User: How does this minibinder sit on its target, the bacterial large ribosomal subunit protein uL10?

Target: MKLKKDRKNKEIELLKSNLESKQSIFISKYQGLDVEKFSLLRKEIRDSGGQLKVFKNTLSKIAFRQTHLEPLSEYLNESNFIVFTDDPHACSKVLSEFAQKNPENIEIKAGYYQAVLDKKAIIALAALPFKDVLIGRFISVIRSPEIRMVFALKMPILRLIRTLRAVEEARKTAV

Starting design: SKKLRKLRELQKLTKELYEQAKEPIKEDFGDSPEGKKLAERLRRDYEETQRGIEKYIEKIEKAQ

Computed backbone of the complex, before any changes:
Amino acid sequence: MKLKKDRKNKEIELLKSNLESKQSIFISKYQGLDVEKFSLLRKEIRDSGGQLKVFKNTLSKIAFRQTHLEPLSEYLNESNFIVFTDDPHACSKVLSEFAQKNPENIEIKAGYYQAVLDKKAIIALAALPFKDVLIGRFISVIRSPEIRMVFALKMPILRLIRTLRAVEEARKTAV
Amino acid sequence: SKKLRKLRELQKLTKELYEQAKEPIKEDFGDSPEGKKLAERLRRDYEETQRGIEKYIEKIEKAQ
Repeated sequence: MKLKKDRKNKEIELLKSNLESKQSIFISKYQGLDVEKFSLLRKEIRDSGGQLKVFKNTLSKIAFRQTHLEPLSEYLNESNFIVFTDDPHACSKVLSEFAQKNPENIEIKAGYYQAVLDKKAIIALAALPFKDVLIGRFISVIRSPEIRMVFALKMPILRLIRTLRAVEEARKTAV
Repeated sequence: SKKLRKLRELQKLTKELYEQAKEPIKEDFGDSPEGKKLAERLRRDYEETQRGIEKYIEKIEKAQ
């Protein structure tokens, strides 16, 4: 009895740690998805930098209610899986495309990235131009203290940025 | 280390930006002299950046 309760508490704490350590999570309903398709989805999510897991709803609800993700606990009612990721754009795109191909089997319900996201917001996140998201992440990294102090990289990075802008400008005039 | 993680992240993002940028050059300019010039400039600047990043990664790993 006491050992079972301790194991459940440890599992809840591990889930809470995963929820708090990752930048984003997505919750999706699934039904009638065969093993091969589910394995393919797991692989594609993993390849995009995420992790797909299934938990018992009772444990998930407890874990979510003990974190900033408490508002999402209402979505943990049916057969669902949770995607954890530090790359929400890539993972949401993979998940959205898979759901479009399998509309009877998968339905995106809700998620979290900087705020609680409904289905529409997750689809919009997936549809963001990949170039804009990628350049935003690049700029964020080059402005970090760790990179700013590497003075030898300033000129190569600046030249690369100028060339990327030149490509973009040349495309505007080539139409 | 935190610096090493950031350098590896920068290396990955730089590669992804390069791969994304070279396809539009090919699509919009084909084999034109302007397209070839722009593609070579992009490749040169990308490779220079990657060499710089790799040099610092090696420096940090050697010091550990």

Expert: Its two helices lie against a largely helical stretch of uL10. Residues numbered above 64 are the target's, and the others discussed here are the binder's. On helix 1, L7, L10, L13 and L17 cover a nonpolar strip that includes L134, F138, V141 and I147, while D28 forms a salt bridge with R171. On helix 2, R41 and D45 hydrogen-bond to T163, and Y56 rests on V150 and A152. All structures here, and all verdicts on binding, come from computation rather than measurement.

User: With that design as the template, what do T14V, Q20I and P24G do?

Expert: The modelled interface improves. On helix 1, V14 packs against F138 and L160, which threonine only grazed, plausibly because a methyl suits these greasy neighbours better than a hydroxyl. I20 keeps the F130 contact and adds K131. G24 largely gives up proline's contact with R171, which gains a salt bridge from E27. No mutation can be credited alone, and all three enter the template.

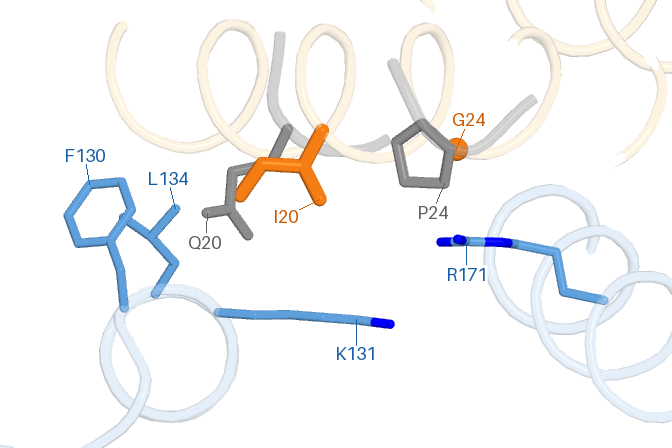
Q20I and P24G near target F130, K131 and R171, with old side chains gray, new ones orange and target residues blue. Dashes in these pictures mark polar contacts in a single prediction; the description keeps to bonds found in a majority of the models.

User: What about E16I, L42A and Y56L?

Expert: Predicted affinity falls sharply, and no reliable pose emerges. In the template, E16 touches L134, L42 touches T163 and Y56 touches V150. Shrinking both helix 2 residues may leave gaps. The template stays.

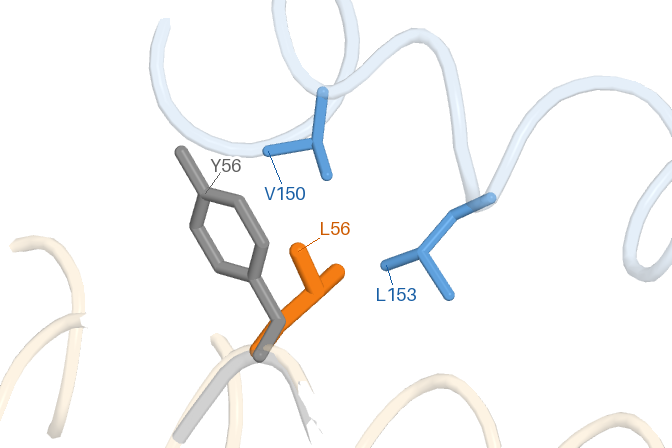
Y56L overlaid on the template's pose, beside target V150 and L153.

User: And A21S, D28Q and R41E?

Expert: The predicted effect is negative. Q28 hydrogen-bonds to R171 but cannot form aspartate's salt bridge, and the E27 bridge goes too. E41 loses arginine's hydrogen bond to T163, while S21 only brushes the target. Weaker polar anchoring on both helices may be responsible.

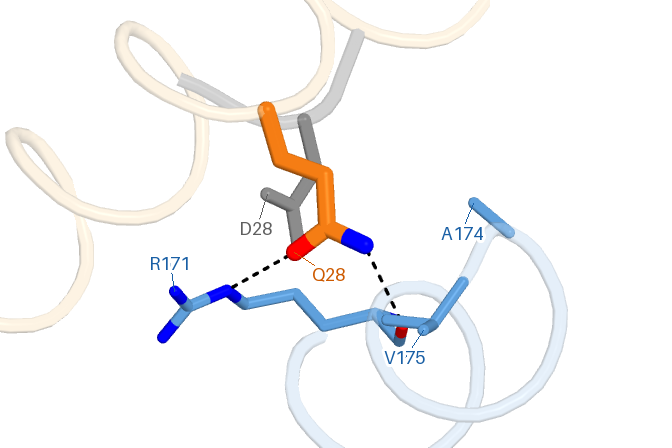
D28Q with target R171, A174 and V175.

User: How do K3R, D45Y and Y46N fare?

Expert: They give a much poorer predicted binder, whose placement is uncertain. K3 ordinarily touches E146, and Y46 skims L160. D45 fits against R159 and L160 while hydrogen-bonding to T163, so a bulky tyrosine could disrupt that junction.

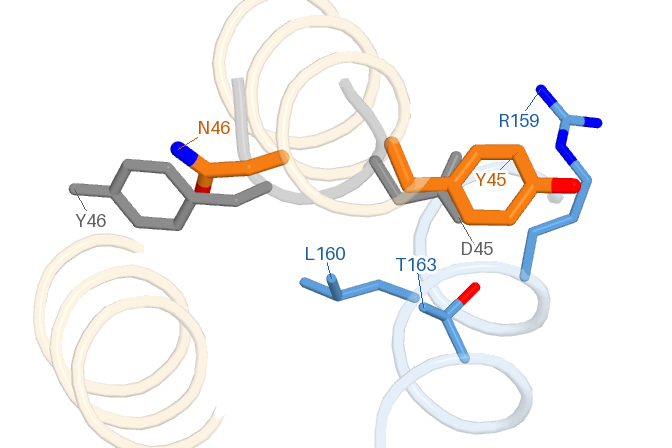
D45Y and Y46N near target R159, L160 and T163.

User: What happens with K6F, E9R and E48I?

Expert: The modelled interface deteriorates badly. R9 loses the template's salt bridge to R137, and I48 loses the one to R159, though it still touches P156. F6 trades S144 for V141, while L7 and L10 slip off I147. The added nonpolar surface apparently cannot make up for these losses.

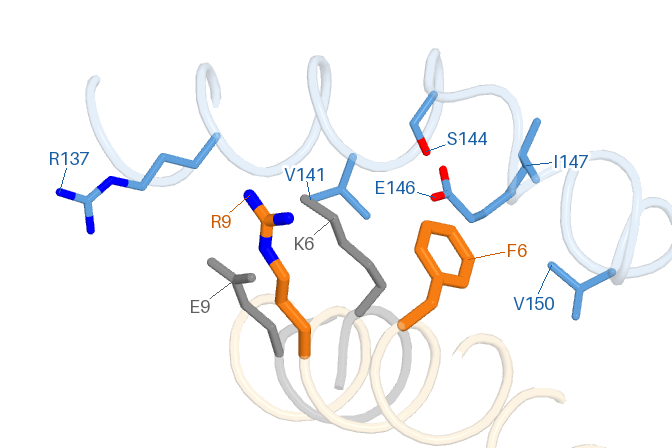
K6F and E9R among target R137, V141, E146 and I147.

User: Suppose the mutations are L13N, D28S and E34F?

Expert: They are predicted to weaken binding greatly. L13 lay across R137, F138 and V141, whereas the polar N13 hardly reaches V141, and the E9 salt bridge disappears. S28 holds R171 by a hydrogen bond, without charge pairing. F34 finds a new contact on A170, seemingly too little compensation.

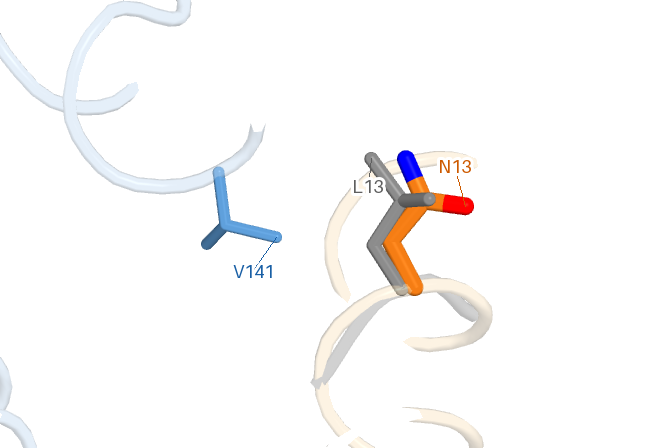
L13N beside target V141, with the old binder overlaid on the new pose.

User: What comes of K2R, F29Y and G52S?

Expert: Predicted affinity is essentially unchanged. R2 preserves lysine's salt bridge to E146. Y29 hydrogen-bonds to the backbone of A170 but stops packing on R171. S52 meets P156, where glycine only skimmed L153. Small gains and losses may cancel, and none of these mutations is adopted in this round.

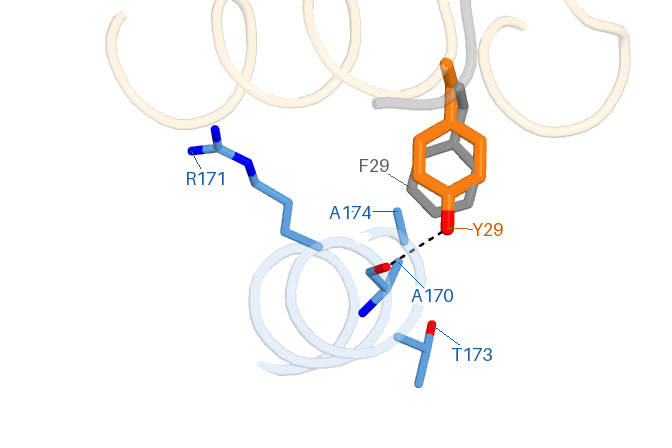
F29Y with target A170, R171 and A174.

User: And E16Y, G24Q and R41W?

Expert: The predicted effect is strongly negative, with no trustworthy pose to inspect. Larger side chains replace E16 beside L134 and G24 beside R171. Tryptophan may also be too rigid to reproduce R41's hydrogen bond to T163.

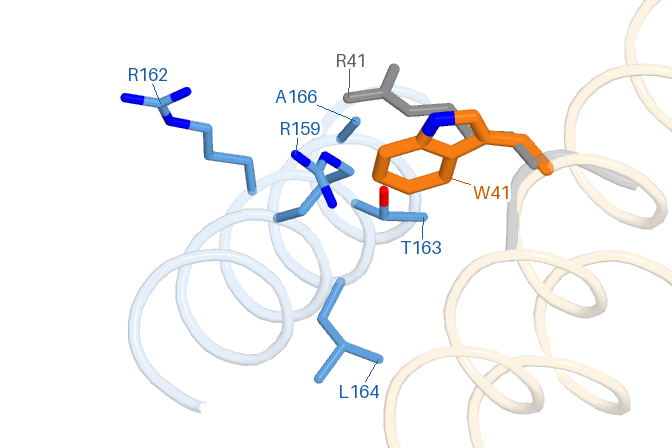
R41W overlaid on the template's pose, near target R159, R162 and T163.

User: What do L10W, F29D and L38Y do?

Expert: Predicted affinity drops steeply, and the binder cannot be placed with confidence. L10 nestles among F138, V141 and I147, where tryptophan may not fit. D29 removes the ring covering A170, R171 and A174, and Y38 adds bulk near V167.

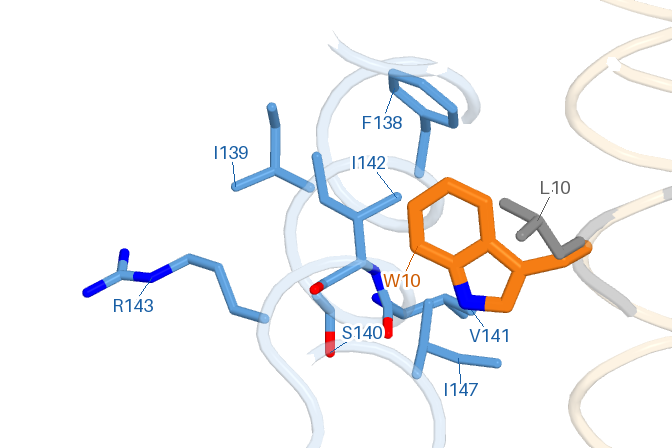
L10W overlaid on the template's pose, among target F138, V141 and I147.

User: How about L7R, E9A and I25V?

Expert: This is a far poorer predicted binder, without a dependable pose. The mutations put a charge where L7 met I147, remove the acid that paired with R137, and shorten the side chain resting on V167. Any of these could contribute.

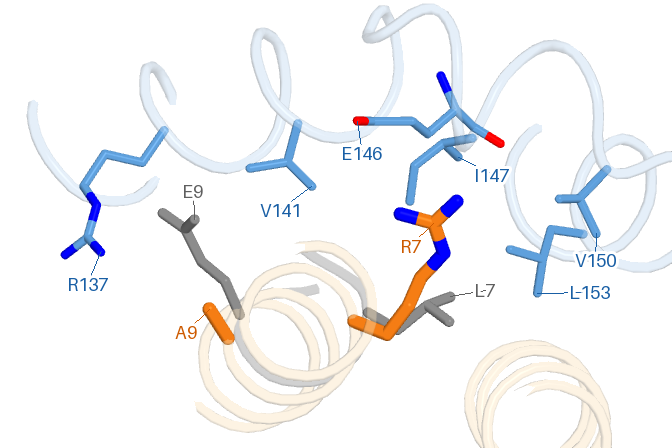
L7R and E9A near target R137, V141 and I147.

User: What is the effect of E9K, R41A and Y56F?

Expert: They are predicted to weaken binding severely, leaving the pose unresolved. K9 would set a positive charge beside R137, and A41 cannot hydrogen-bond to T163 through its side chain. F56 keeps the ring that touched V150, so it seems the mildest change.

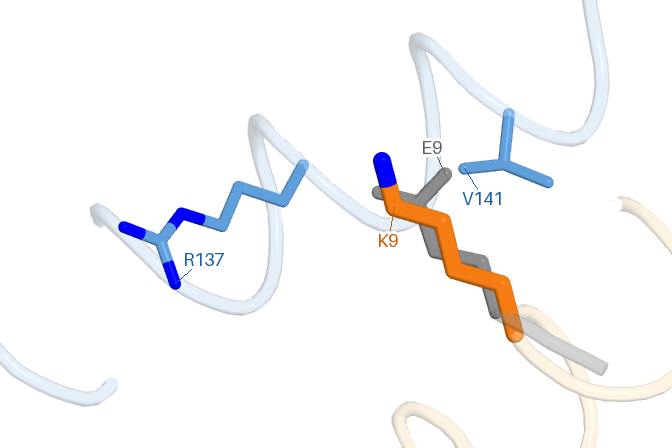
E9K with target R137 and V141.

User: And E27R, G52S and Y56Q?

Expert: Predicted affinity rises. On helix 2, S52 packs against P156, and Q56 keeps V150 while taking over L153 from I53. R27 replaces a salt bridge with a like charge near R171, so its contacts do not explain the gain. G52S also appeared in a neutral round, which suggests that it depends on its companions or contributes little. All three join the template.

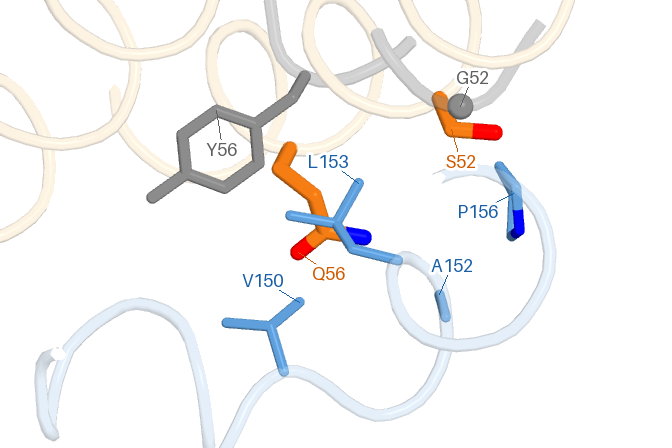
Y56Q and G52S with target V150, L153 and P156.

User: On that template, what do K6Q, L7F and D28W do?

Expert: The modelled interface deteriorates markedly. F7 extends from I147 to V150 and L153, but Q6 loses I147. W28 lies against R171 and A174 with no salt bridge. Broader packing may be a poor substitute for that charge pair.

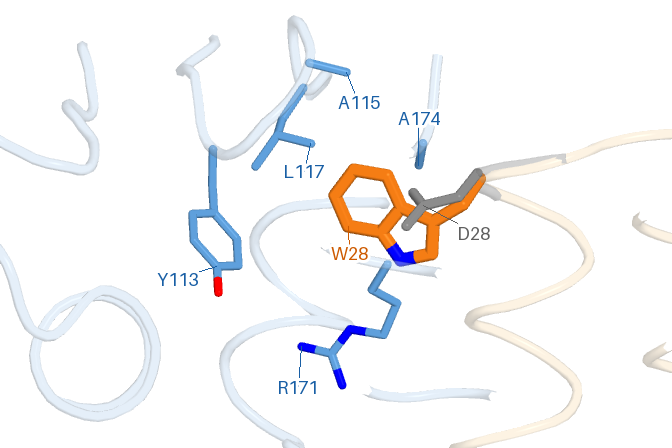
D28W near target R171 and A174, with the old binder overlaid on the new pose.

User: What about L13D, L38H and D45N?

Expert: The predicted effect is heavily negative, and no credible pose results. D13 puts a charge where leucine covered V141, and H38 adds polarity near V167 and A170. N45 keeps aspartate's shape but drops its charge beside R159, which may matter.

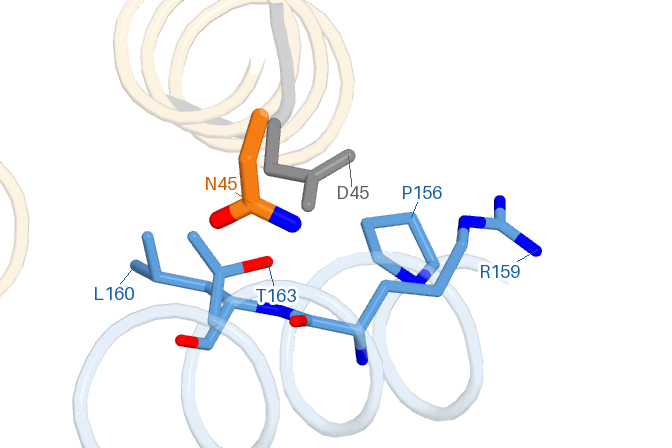
D45N overlaid on the template's pose, near target R159, L160 and T163.

User: How do L7G, R27K and D28N turn out?

Expert: Predicted affinity falls a long way, and the binding position is uncertain. G7 has no side chain to cover I147. K27 keeps a positive charge near R171 while N28 removes the neighbouring negative one, possibly leaving repulsion unbalanced.

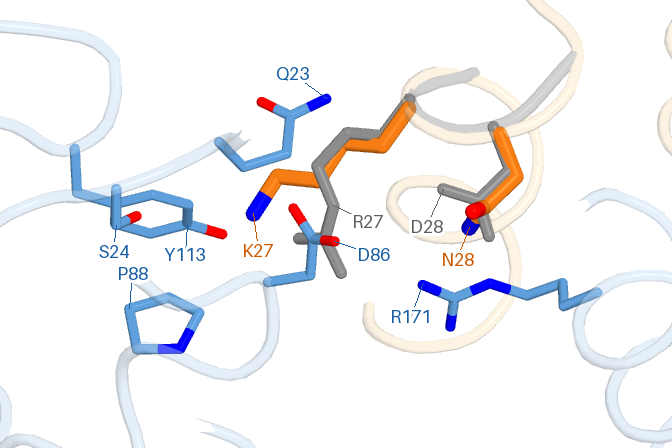
D28N and R27K overlaid on the template's pose, near target Y113 and R171.

User: And L17W, R27L and L42T?

Expert: They make a much poorer predicted binder, with no well-defined pose. L17 sits among L134, F138 and L164, where tryptophan could crowd the fit. T42 shortens the side chain against T163. L27 removes the like charge near R171, but any benefit is hidden.

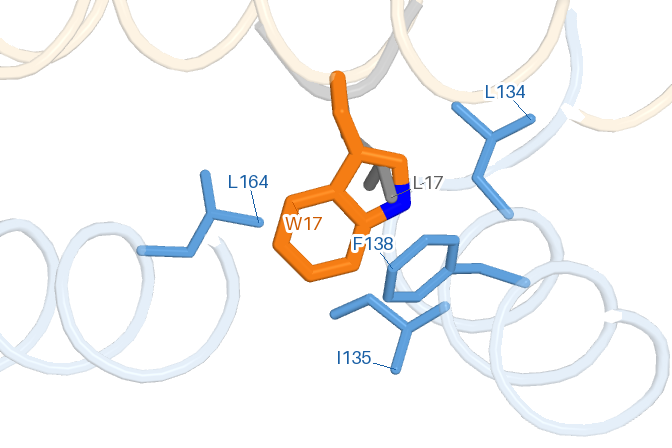
L17W overlaid on the template's pose, among target L134, F138 and L164.

User: What happens with L13W, E23R and E48N?

Expert: The modelled interface deteriorates. W13 gains L134 and F138 but leaves V141, and E9 loses its bridge to R137. N48 mostly withdraws from P156. R23, at a previously unengaged position, pairs with D87, apparently without offsetting those losses.

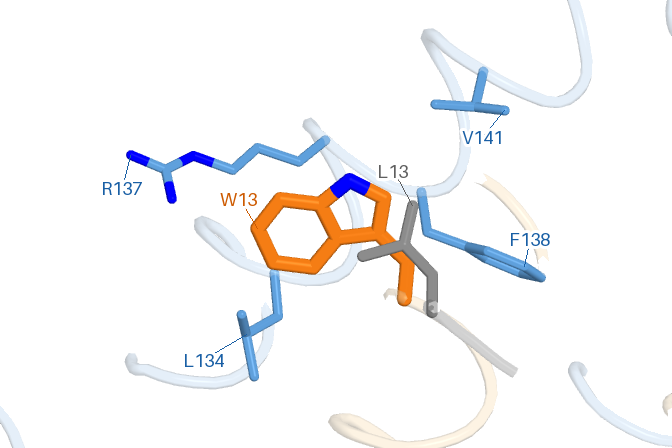
L13W with target L134, R137, F138 and V141.

User: What do K6Q, L38M and S52W do?

Expert: They are predicted to weaken binding substantially. Q6 keeps I147 but loses E146. M38 reaches A170 and W52 adds V150 to its P156 contact, yet L10 leaves I147, E9 leaves V141 and Q56 leaves L153. The large ring may be shifting the binder out of its fit.

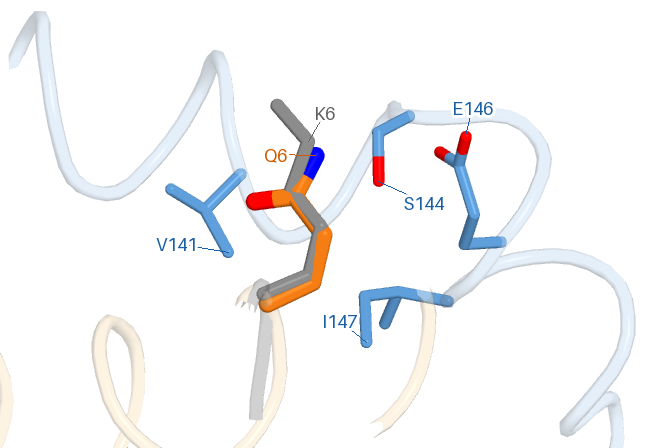
K6Q near target V141, E146 and I147.

User: Which design is best overall?

Expert: The template carrying T14V, Q20I, P24G, E27R, G52S and Y56Q. It is a far better predicted binder than the start, with a confidently modelled interface in which the backbone of G24 hydrogen-bonds to R171.

Final design: SKKLRKLRELQKLVKELYEIAKEGIKRDFGDSPEGKKLAERLRRDYEETQRSIEKQIEKIEKAQ

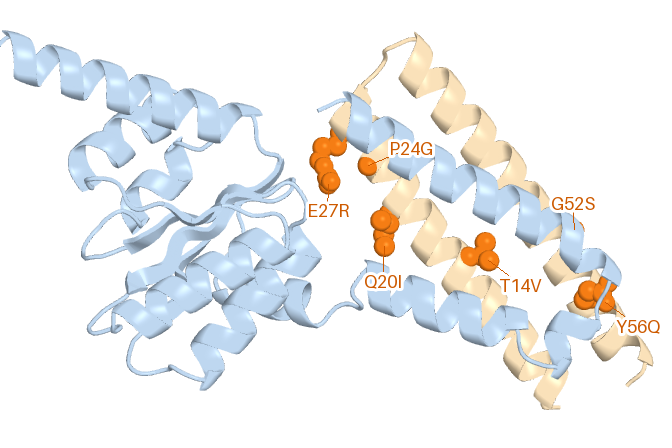
The whole final complex, with the target pale blue, the binder pale orange and side chains that differ from the start as orange spheres.

User: So what does this target want from a binder?

Expert: Because mutations came in groups, each position's role is an inference. The predictions favor moderately sized aliphatic side chains along helix 1: L7, L10, L13, V14 and L17 over the strip running from I147 past F138 to L164, then I25 on V167. The ring of F29 covers A170 and A174.

Around that core they favor acids facing target arginines, E9 at R137 and D28 at R171, and basic residues such as K2 and K6 near E146. On helix 2 they favor R41 and D45 hydrogen-bonding to T163 with L42 alongside, T49 bonding to the backbone of P156, a small S52 against P156, and Q56 over V150 and L153.

They argue against tryptophan in the nonpolar strip, polar or charged replacements for its leucines, and giving up E9, D28, R41 or D45. Every variant making such a change was a poorer predicted binder, even when it gained contacts elsewhere.